User: What chemical problem does a nanobody face on this lipocalin-like domain-containing protein from Cyclobacteriaceae?

Target: MKRLSLFILLLGLYSCELDGNSSSSTSDIGAEQLRNDLNITSGLRIVQYIDDGEDETDDFDDFLFRFSTDGTVTATRGNEVVEGSYRVFRDDGQTELELDFPPTSILDDLDDDWYFRGKANNRLTFEDDDDDNDFERLVFEF

Starting nanobody: DVQLVESGGGLVQPGGSLRLSCAASESITSKDRMAWYRQGPGEQRELVAVIAKGDRIGYADSVKGRFTISRDNAKNMVYLLMSNLRPEDTAVYYCNRGINGPWGQGTQVTVSS

Backbone model:
């Protein structure tokens, strides 16, 4: 009974660790690697956006984002094209993504310094540290 | 949940000025996107002016230099100062918070001699 219980617990732990988003241990991949991961020819889509605890993903999940090595990011939705800029840098031992879109575009809601939290299952997860009590998350899928 | 009430519209001669007000029923902060839209007869609603997150301001090209958006977060108020009004500015003007709502009921602005 003790051996079966221990074996079941180990399998349960491995199953939880094999869950895609929770099993990543590579949250700090450095700025150069993150720039390379963002600079994917096929582009990235938002699959989660939480702003002040509210799920606003539906406002943005029909845009395709393309990051260029010159520091531009282009978001397209049908015939709509929005050009912004981005930077990837390290600060206080963390890797950050800064987004800057025009204020006349709804994409300006994404403007922030985003802390990189992990890469798993073709997703790049970011969180915002500027708000004391508000949960903000941005997840790109490639 | 949040209610927005627009006011300050009316009839004005070309070249005149109006100040629109938008009162919000809940707190407005620098994290809120606040915007003015307008809709002319038979037209779709179009952006006029915006105060985006972090107080970044944008204007539609058709109103740049004539309109000024501002807000007073202590009073939960957003303003649109309209100067040098033209007949083409005739529309119902709507205040909006966020991206998909809420919307106010609108205030009519008519520019006519």

Expert: The site is crowded with aspartates and glutamates, around a few nonpolar side chains. Carboxylates are costly to strip of water, so a binder that covers them must offer suitable partners while also fitting the surface. All structures and binding effects here are computed, not measured. Numbering is sequential along each chain, not an antibody scheme. Each design is compared with the parent, the best design up to that point.

User: What does G58->L do in the binder's CDR2?

Expert: It is predicted to impair binding. G58 only grazes target P103 and T104, and the leucine design has no reliable pose. Leucine may need more room than this spot offers.

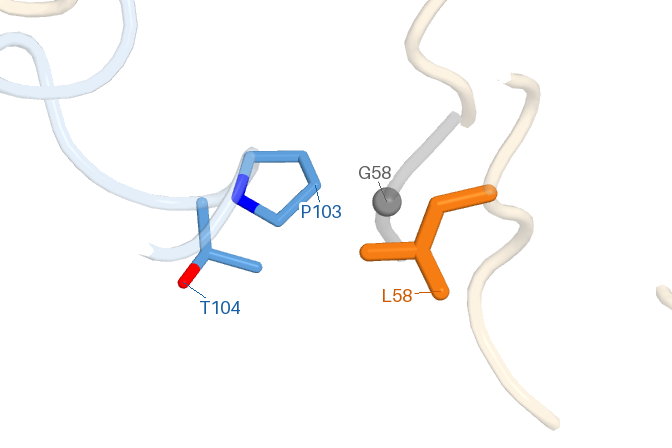
G58->L beside target P103 and T104, with the old side chain gray, the new one orange and target residues blue. In every panel, a dashed line is a polar contact in that particular model; the text goes by what most predictions agree on, which may be fewer bonds.

User: And R56->Y, also in CDR2?

Expert: Predicted affinity falls. R56 forms salt bridges with target D100, D108 and D111, hydrogen-bonds to the backbone of F101 and rests against P103. The new design cannot be placed with confidence, but neutral tyrosine is unlikely to satisfy three carboxylates.

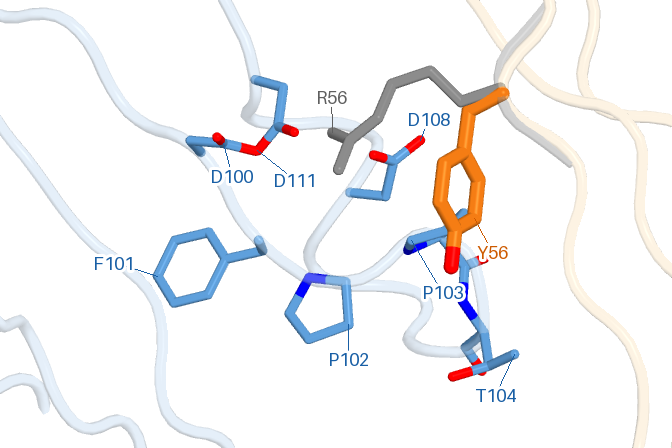
R56->Y with target D100, F101, P103, D108 and D111.

User: How does K31->R + Y59->T fare?

Expert: The predicted effect is negative. In CDR1, K31 pairs with target D131 and D134, while Y59 in CDR2 just brushes target T104. Arginine keeps the charge, but with two replacements and an uncertain pose, the cause stays open.

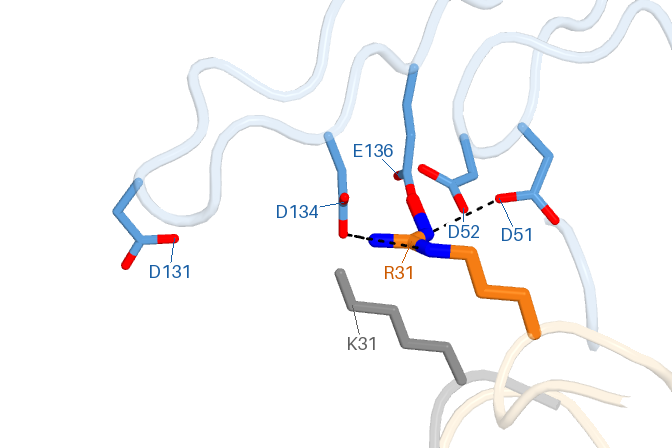
K31->R near target D131 and D134.

User: What about A52->L + I99->V?

Expert: This design is predicted to bind worse. A52 in CDR2 lies against target P103 and D108, and I99 in CDR3 against target D59, F60, I106 and D109. No dependable pose emerges. Leucine could crowd the first spot, or valine could underfill the second.

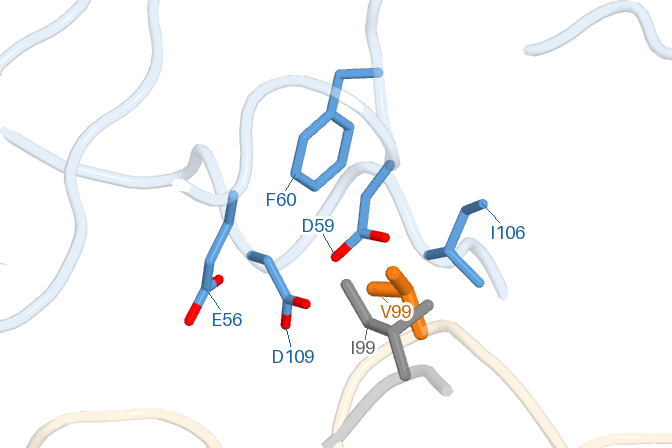
I99->V among target D59, F60, I106 and D109.

User: What happens with R56->M?

Expert: It is predicted to destabilize the complex. Methionine is long and flexible like arginine, but cannot form salt bridges with target D100, D108 and D111. Its placement is unresolved, though together with tyrosine it suggests that this position needs arginine's charged, hydrogen-bonding tip.

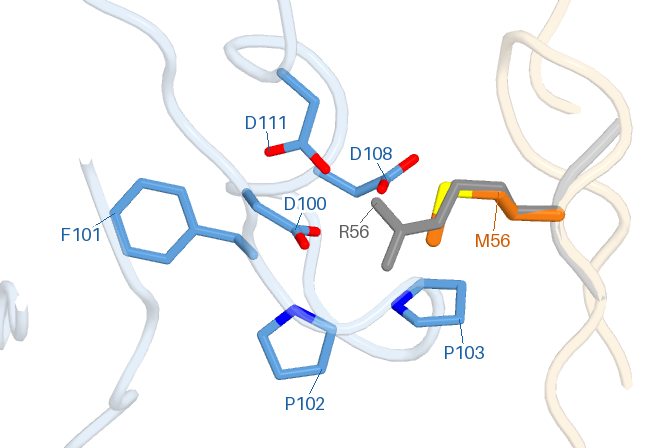
R56->M with target D100, D108 and D111.

User: And K31->I + Y59->I?

Expert: Predicted affinity drops, and the binding geometry is uncertain. Isoleucine cannot replace K31's salt bridges to target D131 and D134. However, both designs that alter K31 also remove the binder's Y59, so the tyrosine may matter despite its slight contact.

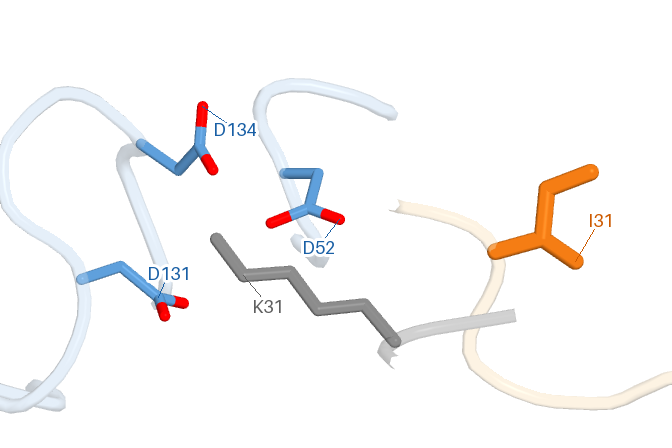
K31->I near target D131 and D134.

User: What does K53->L do in CDR2?

Expert: It is predicted to weaken binding. K53 forms a salt bridge with target D51 and lies along D109, hydrogen-bonding to its backbone. The models settle on no pose for leucine, which probably leaves those polar groups without a partner.

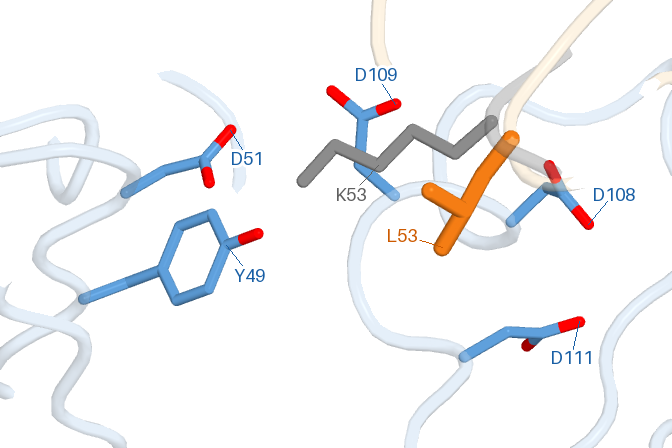
K53->L with target Y49, D51 and D109.

User: How about A52->R + N100->R?

Expert: The predicted effect is negative. The pair replaces the small alanine against target P103 and D108, and the CDR3 asparagine that hydrogen-bonds to target D59. Without a trustworthy pose neither can be singled out, but extra positive charge is evidently not enough. The parent is still the starting nanobody.

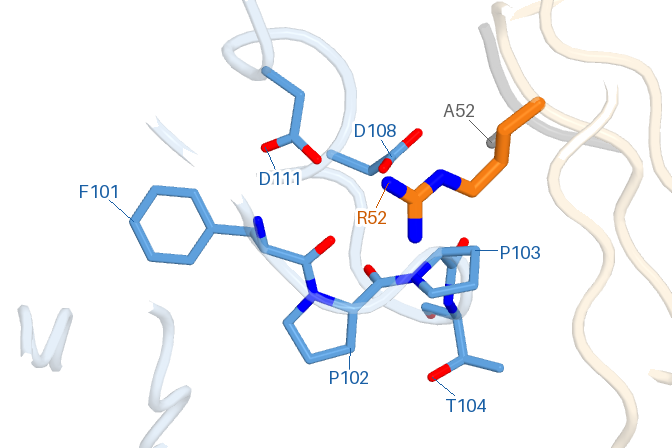
A52->R beside target P103 and D108.

User: What does I99->E do?

Expert: It is predicted to improve binding, and this design becomes the parent. The glutamate gives up isoleucine's contacts with target D59, F60 and D109, keeps I106, and forms a salt bridge with target R77, although the like-charged E80 is close.

Elsewhere, binder R33 now touches target I106 and hydrogen-bonds to the T104 backbone. Binder A52 eases away from target P103, and R56 trades its salt bridges to target D100 and D111 for a hydrogen bond to the D108 backbone. The gain may reflect this resettling as well as the new ion pair.

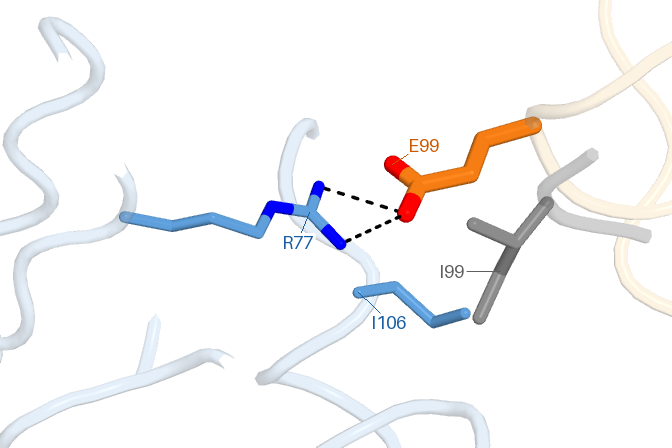
I99->E with target R77 and I106.

User: And R33->E in CDR1?

Expert: Predicted affinity falls sharply. The parent's R33 supplies that hydrogen bond to target T104 and the packing against I106. The new pose is unclear, but glutamate cannot donate the bond and would probably be repelled by nearby target D108 and D109.

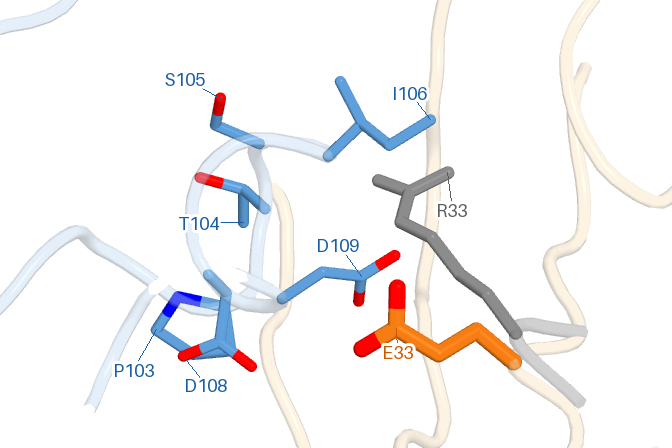
R33->E with target T104, I106, D108 and D109.

User: What about R33->M + G58->S?

Expert: This design is predicted to bind far worse, with no convincing pose. Methionine might pack against target I106, but lacks arginine's charge and hydrogen-bond donors. That reading fits the glutamate result, although serine at binder position 58, beside target P103 and T104, may contribute.

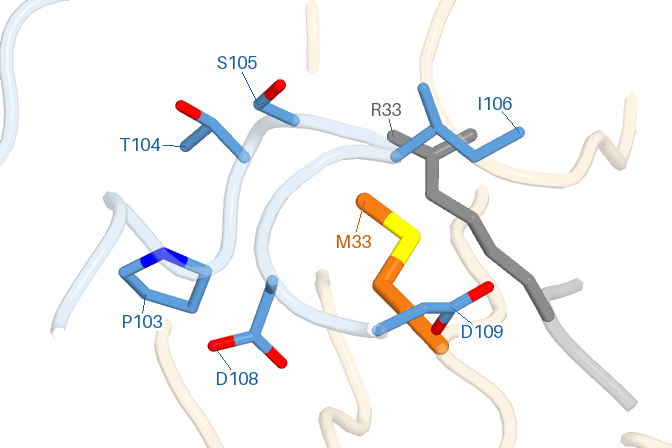
R33->M with target T104, I106, D108 and D109.

User: How does A52->T + G54->K fare in CDR2?

Expert: It is predicted to stabilize the complex, and both replacements carry forward. Where the parent's alanine only skims target P103 and D108, threonine packs against both and hydrogen-bonds to D108. K54 reaches target D108 and D109, whereas glycine has no steady contact.

Binder R56 regains its bonds to target D100, D111 and the F101 backbone, releasing the D108 backbone, while binder R33 loses target T104 and I106. Both new side chains plausibly suit this acidic patch, but their contributions cannot be separated.

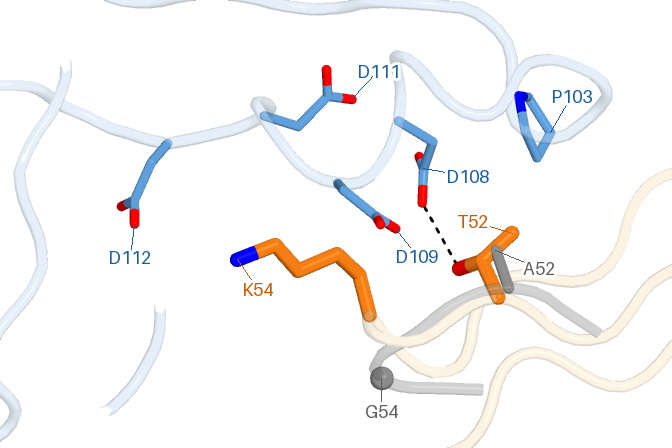
A52->T + G54->K with target P103, D108, D109 and D112.

User: What does G98->R do in CDR3?

Expert: Predicted affinity rises, making this the new parent. Glycine has no lasting contact, whereas arginine lies against target E56 and D59 and forms salt bridges with D58 and D59 in a helix. Reaching these carboxylates probably explains the gain.

In addition, binder R97 pairs with target E54, binder N100 bonds to the target's D58 backbone, and R33 returns to target I106. Binder K31 loses a salt bridge to target D52, and K54 comes away from target D108 and D109.

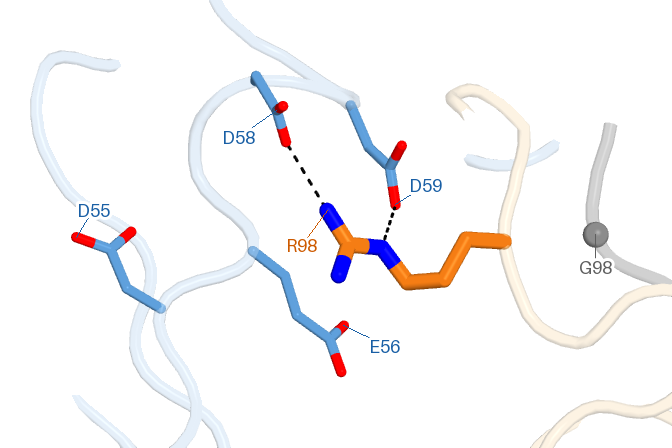
G98->R with target E56, D58 and D59.

User: And E99->P + N100->R?

Expert: Predicted binding is about the same, so the parent stays. Proline keeps the contact with target I106 but loses the salt bridge to R77. R100 retains the hydrogen bond to the target's D58 backbone, loses the one to D59, packs against both residues and pairs with D61. Gains and losses may cancel.

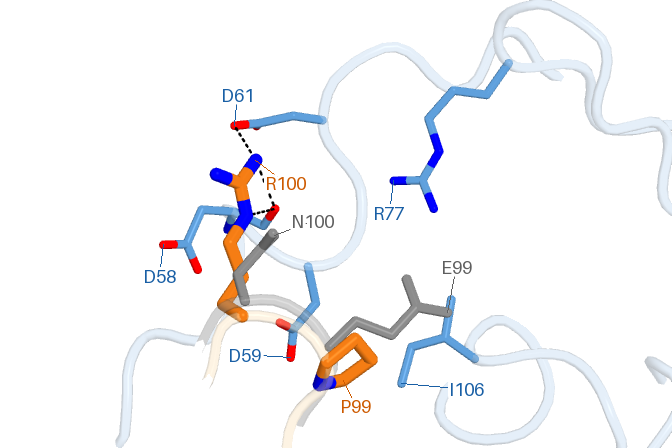
E99->P + N100->R with target D58, D59, D61, R77 and I106.

User: What about E99->I + N100->T?

Expert: The predicted effect is positive, and this becomes the parent. The restored isoleucine gives up target R77 but packs against D59 as well as I106. T100 loses asparagine's bond to the target's D58 backbone, yet nestles against D58 and D59, holding D59 through both its backbone and its hydroxyl. Binder K53 also gains packing against target D51.

Glutamate is favored over isoleucine in the starting nanobody, so the preference at 99 may depend on its neighbors, or threonine may outweigh a loss there.

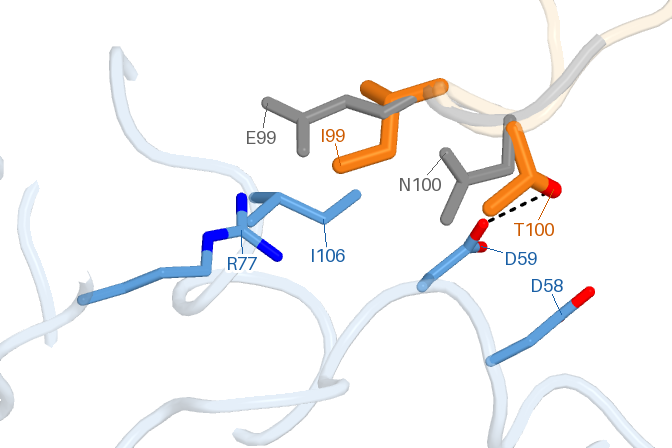
E99->I + N100->T with target D58, D59, R77 and I106.

User: How does K31->N + T100->K fare?

Expert: It is predicted to impair binding and is not kept. N31 loses lysine's packing and salt bridge with target D134, only grazing target D52. K100 keeps the packing on target D58 and D59 and the backbone hydrogen bond, but lacks threonine's side-chain bond to D59. Either loss could be responsible, and a new contact between binder R33 and target D109 apparently does not compensate.

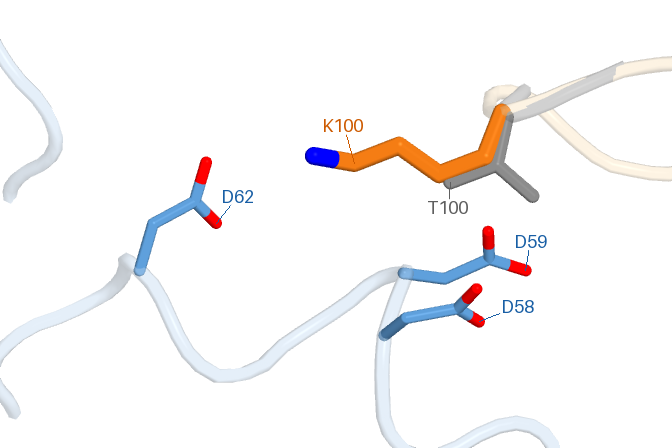
T100->K with target D58, D59 and D62.

User: And T52->R?

Expert: It is predicted to destabilize the complex substantially. Arginine forms salt bridges with target D108 and D109, but gives up threonine's packing on P103 and its hydrogen bond to D108. Binder R33 gains a salt bridge to target D109 and binder K53 one to E136, yet K53 loses its contacts with target Y49, D51 and E56. The bulky side chain seems to disturb CDR2's fit, consistent with the earlier designs carrying leucine or arginine here.

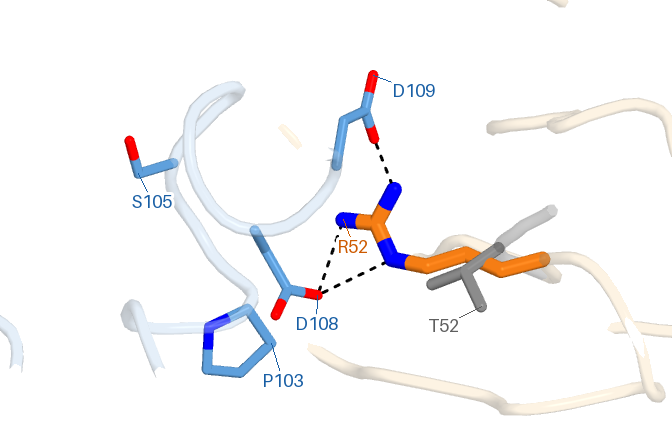
T52->R with target P103, D108 and D109.

User: Which design comes out best, and what does this target want from a binder?

Expert: The best carries A52->T + G54->K + G98->R + N100->T, with I99 as at the start. It is predicted to bind far better than the starting nanobody, through a confidently modelled interface.

Final nanobody: DVQLVESGGGLVQPGGSLRLSCAASESITSKDRMAWYRQGPGEQRELVAVITKKDRIGYADSVKGRFTISRDNAKNMVYLLMSNLRPEDTAVYYCNRRITGPWGQGTQVTVSS

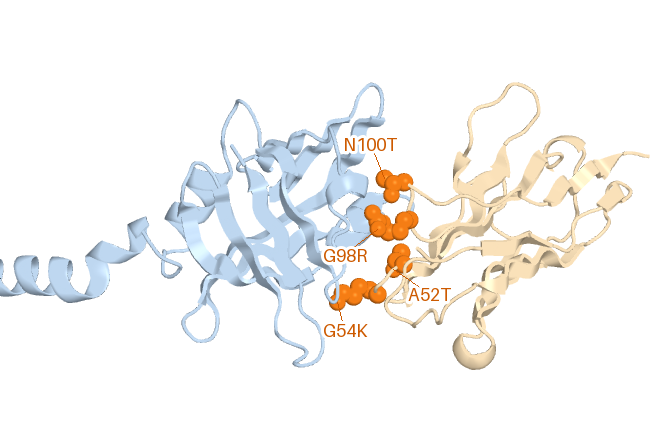
The whole final complex, with the target pale blue, the binder pale orange and side chains that differ from the start as orange spheres.

The predictions favor positive side chains placed where they can reach carboxylates without crowding. In CDR2, R56 spans target D100, D108 and D111, K53 engages target D51, E56 and D109, and K54 pairs with target D112. In CDR3, R97 meets target E54, and R98 reaches target E54, D58 and D59. In CDR1, they favor keeping R33 by target I106 and, less certainly, K31 by target D134.

Close-fitting spots appear to suit compact hydrogen-bonding residues, with binder T52 at target D108 and T100 at target D59, though each arrives alongside another replacement. Nonpolar contact comes from binder I99 on target I106 and framework L47 on target T104. Position 99 also accommodates glutamate, which can reach target R77.

The predictions argue against nonpolar or aromatic substitutes for the binder's K53 and R56, an acid at 33, and bulk at 52 or 58. Even on this acidic surface, they favor added charge only where it preserves the fit of its neighbors.